Designing a minibinder against a Swt1-like HEPN domain protein

The target, a Swt1-like HEPN domain-containing protein from Streptomyces: MDRRLRQVIAGAFTLPEVTGLCDPAGERIASFGDMTVGDYQRVLENPGLWEQLGWPLDRKVFIARLEEIRRIRNNVMHFNSSDPLPKMDVDKIRHLNKLLREYGE
The starting binder, a 92-residue minibinder: SDEKALKDIAKAFAKEAGVSVKKVLSQFKKVVEAQKKGEDTPTIKIYDELYDLVKNVDVKKVEKKMKKKYPGNKVIRLLLRFVPLLRYLYED

Backbone model:
């Protein structure tokens, strides 16, 4: 997921475009690797930038999947999920990986 | 104590992976720092670098050692949860 999402963003957009949305002061982001998944989500929430991907997917549906994954990651980091990670959460990560593999190549 | 636990789990992962303890420790510190600040997530660069360092480690082997030495330690618990998460995020 993370590596594929980075490749999608870096392949479709220039660094000035994404920093203009995510870091307008230019103080935090010097490369796509300095971004978080939250930053990548903010880029894709822009309808014009989403349209440039040319994907047949519904933007709002894809964003909802990213939000689920961000929530899973935050729950792991703050001990708000069971240990080991529930099968439902693993399946959500794998589903997003499938979408990125199918459309992000 | 948490600093000692962090150094020991980094050593355990680095030994199993055949990589530098310094590199693993550096990345683990960044994960712990992100957790303390309540940040959404670490940056993608941290995930990428850490995955490449520890992708082939038998996590259950490290878990046995670290839970025995540091029962109930939150830093140990965090990092033992974080590494499997990385593997799901980076699955082909």
């Amino acid at each position: 997921m993370d590596r594929r999402l980075r490749q999608v963003i870096a392949g479709a957009f220039t660094l000035p475009e994404v920093t203009g949305l995510c870091d307008p002061a230019g103080e935090r982001i010097a490369s796509f690797g300095d971004m978080t998944v939250g930053d990548y989500q903010r880029v894709l929430e822009n309808p014009g930038l989403w349209e440039q991907l040319g994907w047949p997917l519904d933007r709002k549906v894809f964003i909802a999947r990213l939000e689920e994954i961000r929530r899973i990651r935050n729950n792991v980091m703050h001990f708000n999920s069971s240990d080991p990670l529930p099968k439902m959460d693993v399946d959500k990560i794998r589903h997003l990986n499938k979408l990125l593999r199918e459309y992000g190549e | 104590s948490d600093e000692k636990a962090l150094k020991d789990i980094a050593k355990a992962f680095a030994k199993e992976a055949g990589v530098s303890v310094k590199k693993v420790l550096s990345q683990f510190k960044k994960v712990v720092e992100a957790q303390k600040k309540g940040e959404d997530t670490p940056t993608i660069k941290i995930y990428d670098e850490l995955y490449d360092l520890v992708k082939n480690v038998d996590v259950k082997k490290v878990e046995k050692k670290m839970k025995k030495k540091y029962p109930g330690n939150k830093v140990i618990r965090l990092l033992l949860r974080f590494v499997p998460l990385l593997r799901y995020l980076y699955e082909d």

Every structure and outcome here is computed: the verdicts rest on predicted interfaces, not on measured affinities.

1. Round one takes the starting design and makes P42L/D48E. The binder's P42 sits in the loop before helix 3 and only grazes the target's T36 and M77. D48, on helix 3, forms salt bridges with the target's R3 and R6. Quick pass on P42L/D48E: predicted to help binding, so both mutations are carried forward. L42 still only grazes its two neighbors, while E48 keeps R6 but gives up the salt bridge with R3. These contacts don't explain the gain, and the pair can't be split.

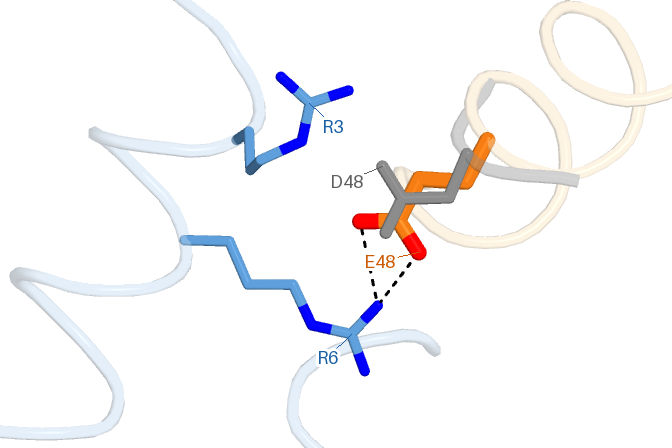
Close-up of D48E, with the old side chain in gray, the new one in orange and the target's R3 and R6 in blue. These views use one predicted model apiece and draw its polar contacts as dashes; the text counts only contacts that most of the models share.

2. Next comes R77K/L78M, on the binder's helix 5. R77 has no steady contact with the target; L78 packs against the target's M77 and F79. For the R77K/L78M variant, predicted affinity relative to the running best stays level, and the running best stands. K77 still finds no steady partner, and M78 covers the same two residues. Each swap keeps the side chain's character, positive for positive and nonpolar for nonpolar, which probably explains the tie.

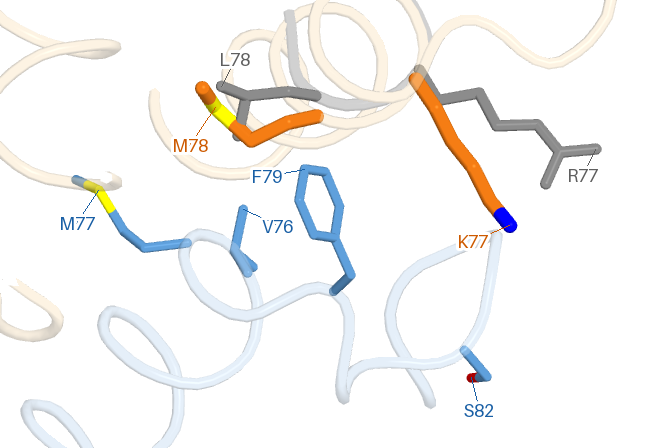
Close-up of L78M and R77K, with the target's V76, M77, F79 and S82.

3. Now E39P/D40E, neighbors in the loop between helices 2 and 3. E39 just brushes the target's N74. D40 packs against R73, and its backbone hydrogen-bonds to N74. The E39P/D40E variant's affinity for the target is predicted to be higher than that of the running best, and both mutations stay. P39 now packs against the target's R73, N74 and M77, with a backbone hydrogen bond to R73, and E40 forms salt bridges with R70 and R73. An acid facing two arginines is a plausible source of the gain, though the two changes arrive together.

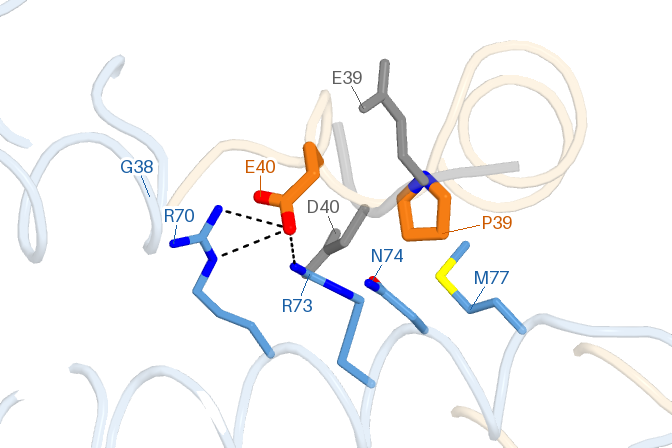
Close-up of D40E and E39P, with the target's G38, R70, R73, N74 and M77.

4. Round four is P39V/R77I. P39 has the contacts we just saw; R77 lightly touches the target's F79 and S81. Swapping in P39V/R77I is expected to leave an equally good binder of the target, so the running best is unchanged. V39 loses R73 and N74 but packs against M77 and H78, and I77 packs against F79. The new nonpolar contacts may offset the lost ones.

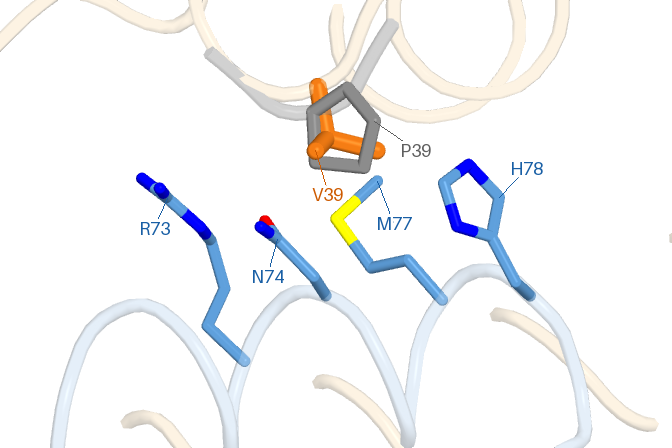
Close-up of P39V, with the target's R73, N74, M77 and H78.

5. Here we try A34M/D52E. A34, on helix 2, lightly touches the target's M77; D52, on helix 3, forms a salt bridge with R3. Quick pass on A34M/D52E: predicted to hurt binding, and neither mutation is kept. M34 does pack against M77, but E52 only grazes R3, and P39 loses its contacts with R73. The lost charge pairing is a plausible cost, though A34M could share the blame.

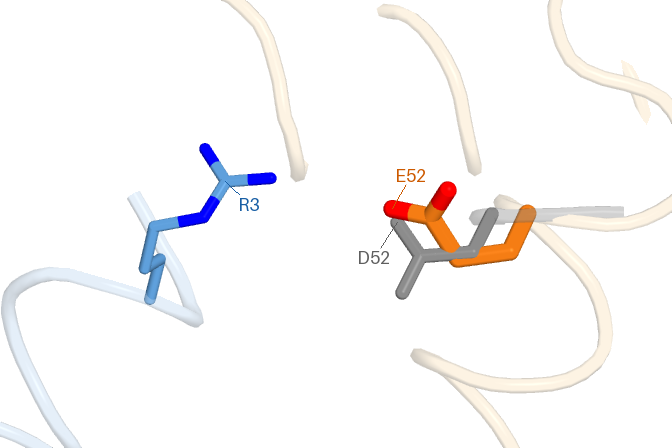
Close-up of D52E, with the target's R3.

6. Then P39Q/K74E. P39 is the loop residue that holds the target's R73, N74 and M77, and K74, on helix 5, packs against F79. For the P39Q/K74E variant, predicted affinity relative to the running best stays level, so nothing is carried forward. Neither Q39 nor E74 has a steady contact, and E40 and Y47 both lose their bonds to R73. On contacts alone we might expect a drop; they don't explain the tie.

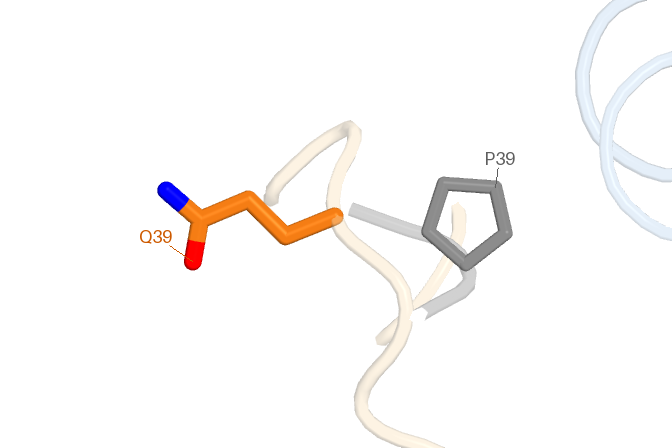
P39Q, with the old binder laid onto the new pose; no target residue is close enough to be drawn.

7. Round seven is Q35F/Y88A. Q35, on helix 2, packs against the target's M77 and F79. Y88, on helix 5, packs against L85, V90 and I93, and its backbone hydrogen-bonds to N97. The Q35F/Y88A variant's affinity for the target is predicted to be far lower than that of the running best, which stands. F35 still covers M77 and F79, but A88 only grazes L85 and I93. Losing a large aromatic surface is the likelier reason, though Q35F isn't cleared.

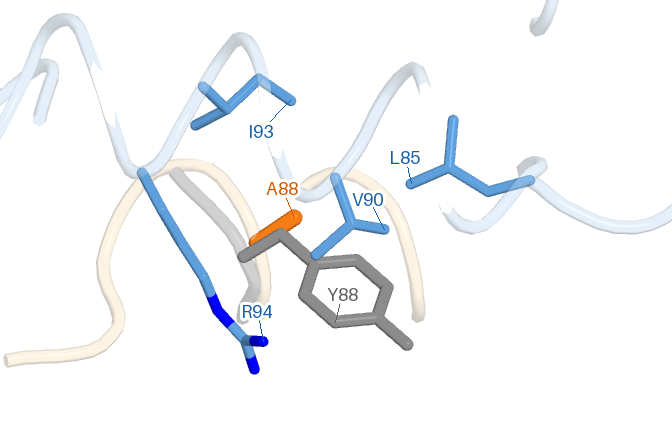
Close-up of Y88A, with the target's L85, V90, I93 and R94.

8. Now I44M/K74H. I44, at the start of helix 3, packs against the target's R6 and Y40 and pairs backbone to backbone with G33 and M35. K74 packs against F79. Swapping in I44M/K74H is expected to leave an equally good binder of the target, and the running best stays. M44 keeps both backbone bonds and packs against M1, G33 and Y40; H74 still packs against F79. One nonpolar side chain seems able to stand in for another at position 44.

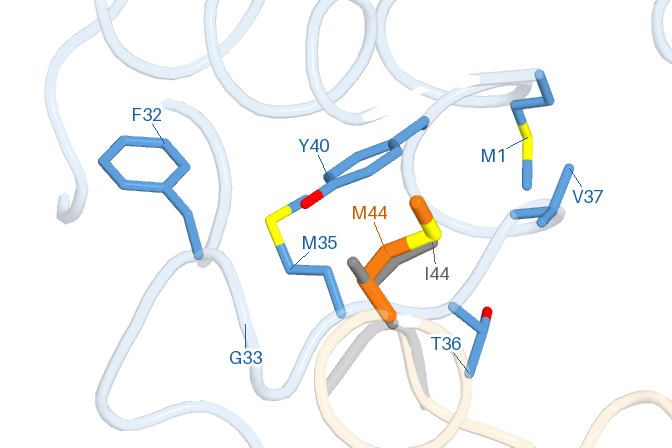
Close-up of I44M, with the target's M1, F32, G33, M35, T36, V37 and Y40.

9. Next, A34G/E48A. A34 lightly touches the target's M77, while E48 packs against R3 and R6 and forms a salt bridge with R6. Quick pass on A34G/E48A: predicted to be binding-neutral, so the running best is unchanged. G34 still grazes M77, but A48 has no steady contact. The salt bridge at position 48 therefore looks dispensable, perhaps because D52 still supplies an acid nearby.

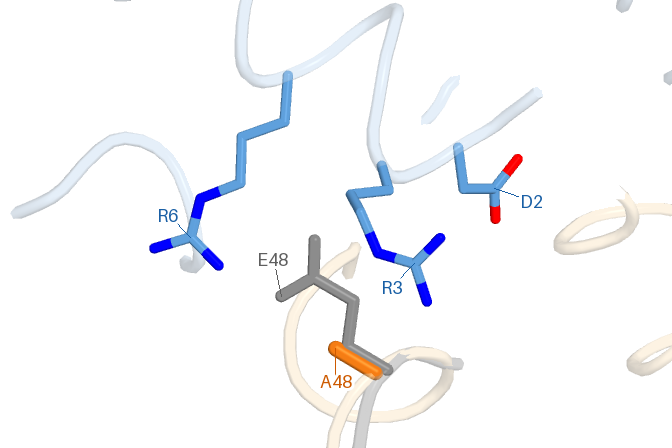
Close-up of E48A, with the target's D2, R3 and R6.

10. Round ten is E48L/L78F. E48 is the acid beside the target's R3 and R6; L78 packs against M77. For the E48L/L78F variant, predicted affinity relative to the running best falls sharply, and both mutations are dropped. L48 packs against R3 only, F78 still packs against M77, and K45 loses a salt bridge with the target's D34. A nonpolar side chain suits two arginines poorly, but L78F may be just as responsible.

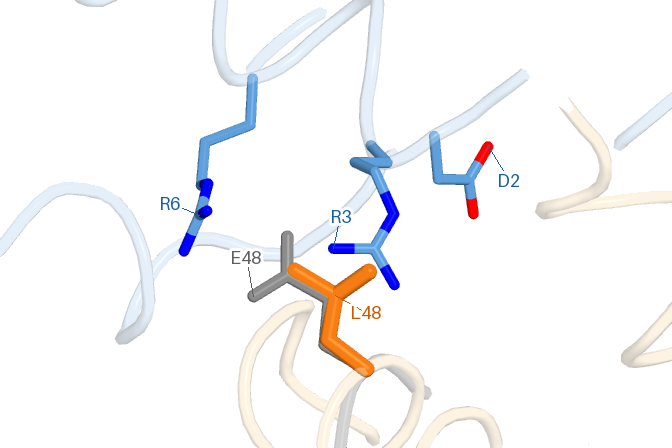
Close-up of E48L, with the target's D2, R3 and R6.

11. Then Q35L/Y47V. Q35 packs against the target's M77 and F79, and Y47, on helix 3, hydrogen-bonds to R73. The Q35L/Y47V variant's affinity for the target is predicted to be far lower than that of the running best, which stands. L35 covers the same two residues, but V47 merely grazes D2 and R73. Valine's side chain can't hydrogen-bond, so the loss at R73 is a reasonable suspect, with Q35L not ruled out.

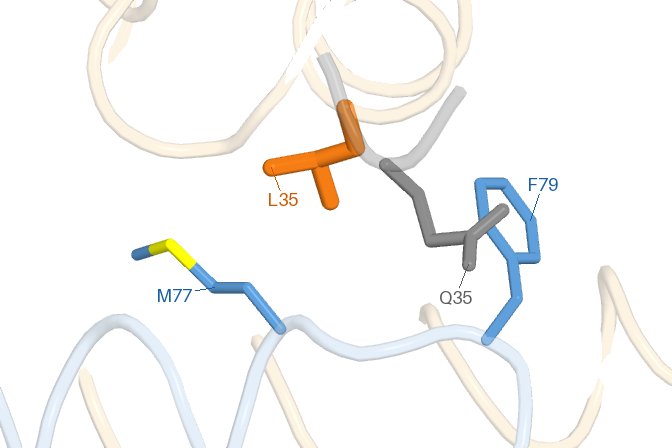
Close-up of Q35L, with the target's M77 and F79.

12. Here it's T41Y/I44Q. T41, in the loop, grazes the target's T36; I44 packs against R6 and Y40 and pairs by backbone with G33 and M35. Swapping in T41Y/I44Q is expected to leave an equally good binder of the target, and the running best stays. Y41 has no steady contact, while Q44 packs against G33 and Y40 and keeps both backbone bonds. Those surviving bonds may be why a polar side chain is tolerated.

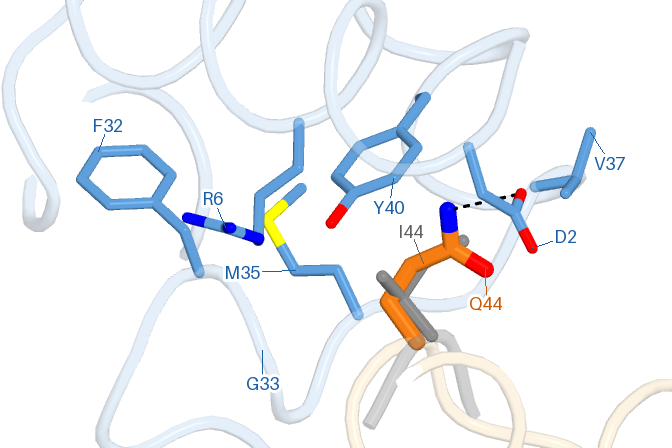
Close-up of I44Q, with the target's D2, R6, F32, G33, M35, V37 and Y40.

13. Now P39F/E48D. P39 holds the target's R73, N74 and M77; E48 sits against R3 and R6. Quick pass on P39F/E48D: predicted to hurt binding badly, so neither is kept. F39 packs against R70 and N74 instead, and E40 loses its salt bridge with R73. D48 bridges both R3 and R6, so suspicion leans toward the bulky phenylalanine, without proof.

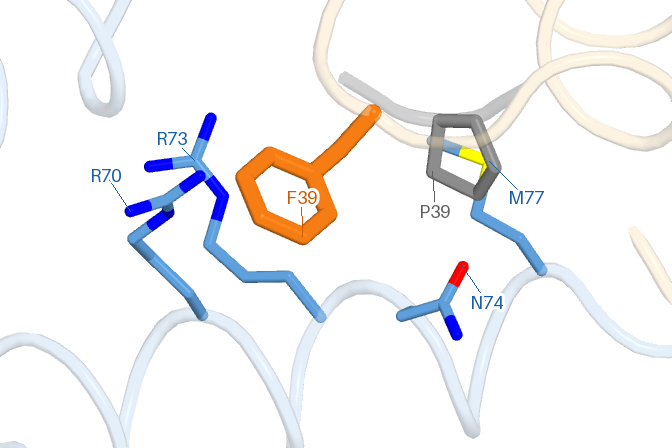
Close-up of P39F, with the target's R70, R73, N74 and M77.

14. Round fourteen is S26K/E40D. S26, on helix 2, has no steady contact with the target; E40 forms salt bridges with R70 and R73. For the S26K/E40D variant, predicted affinity relative to the running best stays level, and the running best is unchanged. K26 touches nothing steadily, and D40 holds both arginines. Here the negative charge seems to matter more than the side chain's length.

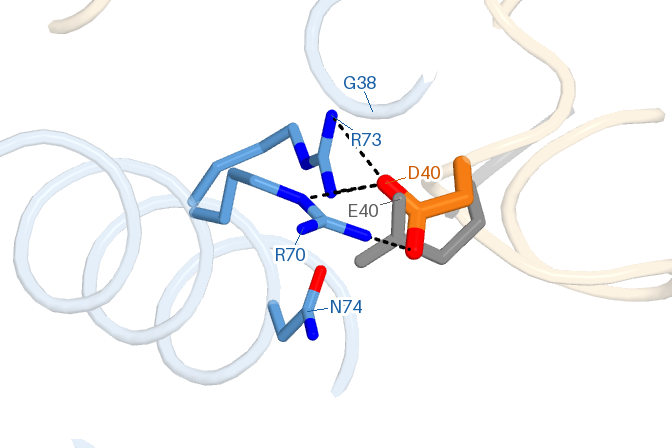
Close-up of E40D, with the target's G38, R70, R73 and N74.

15. Next, R77F/R81S on helix 5. R77 lightly touches the target's F79 and S81. R81 packs against V76 and D83 and hydrogen-bonds to S81 and to the backbone of V76 and H78. The R77F/R81S variant's affinity for the target is predicted to be lower than that of the running best, which stands. F77 packs against F79, but S81 on the binder only grazes V76. Short, uncharged serine can't replace arginine's reach and charge, a likely reason, though R77F came along too.

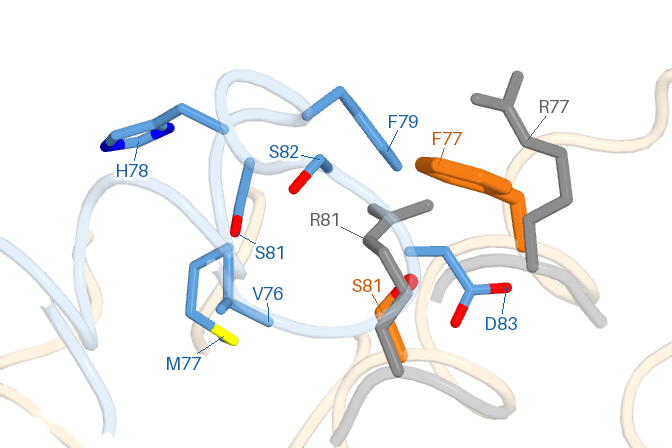
Close-up of R81S and R77F, with the target's V76, M77, H78, F79, S81, S82 and D83.

16. Then P84E/R87Q, also on helix 5. Neither the binder's P84 nor its R87 has a steady contact with the target. Swapping in P84E/R87Q is expected to leave a stronger binder of the target, and both mutations are carried forward. E84 packs against the target's own P84 and L85 and hydrogen-bonds to the backbone of L85; Q87 still touches nothing steadily. The contacts point to E84's new polar bond, but the pair isn't separated.

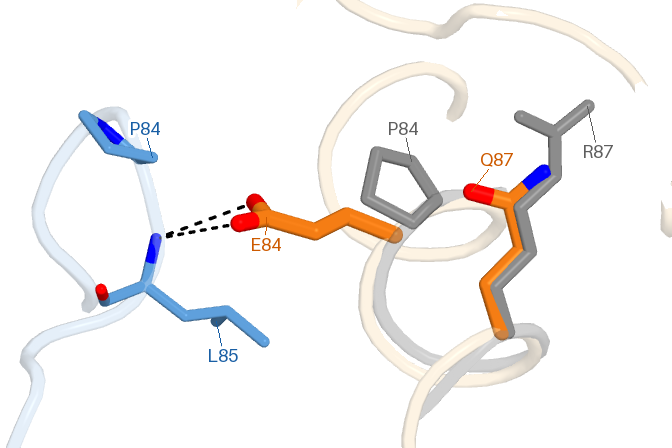
Close-up of P84E and R87Q, with the target's P84 and L85.

17. Now I46T/E48D on helix 3. I46 has no steady contact with the target; E48 packs against R3 and R6 and bridges R6. Quick pass on I46T/E48D: predicted to be binding-neutral, so the running best stays. T46 touches nothing steadily, and D48 bridges both arginines. One acid replacing another is the simplest reading.

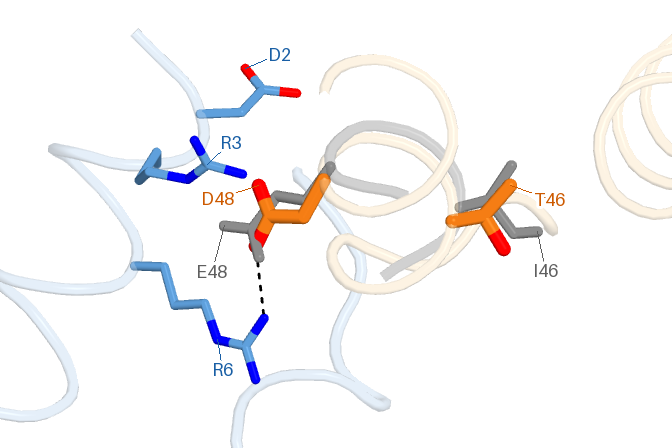
Close-up of E48D and I46T, with the target's D2, R3 and R6.

The overall best is the round sixteen design, which carries P42L, D48E, E39P, D40E, P84E and R87Q and is predicted to be far better than the start: SDEKALKDIAKAFAKEAGVSVKKVLSQFKKVVEAQKKGPETLTIKIYEELYDLVKNVDVKKVEKKMKKKYPGNKVIRLLLRFVELLQYLYED

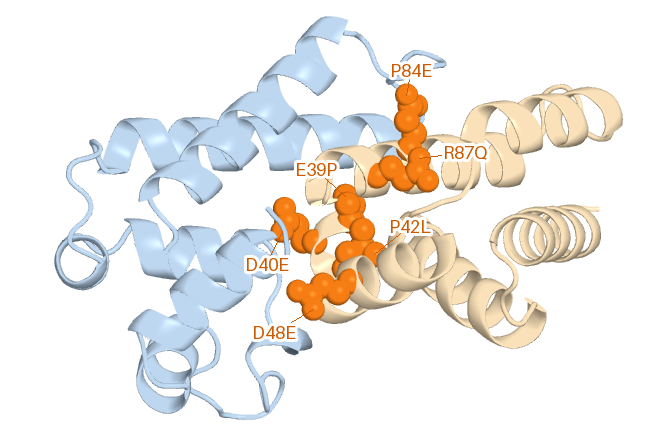
The whole final complex, target in pale blue and binder in pale orange, with the side chains that differ from the start as orange spheres.

So what does this target want from a binder? The predictions favor acids facing its arginines: glutamate or aspartate at position 40 for R70 and R73, and aspartate at 52 for R3. Position 48 is more forgiving, taking glutamate, aspartate or even alanine, but leucine there is a risk.

Against the target's M77 and F79, keep position 78 leucine or methionine, and keep Q35, since both variants that replaced it fell far, each alongside a lost tyrosine. Hold on to those tyrosines, Y47 for R73 and Y88 for the L85, V90 and I93 surface. Keep R81 near D83, and consider glutamate at 84 for the backbone of the target's L85.

At 39, proline, valine and glutamine all hold up, while phenylalanine is best avoided. At 44, isoleucine, methionine and glutamine all serve, provided the backbone pairing with G33 and M35 survives. Most of these mutations were tried in pairs, so treat each lesson as a lead to test alone.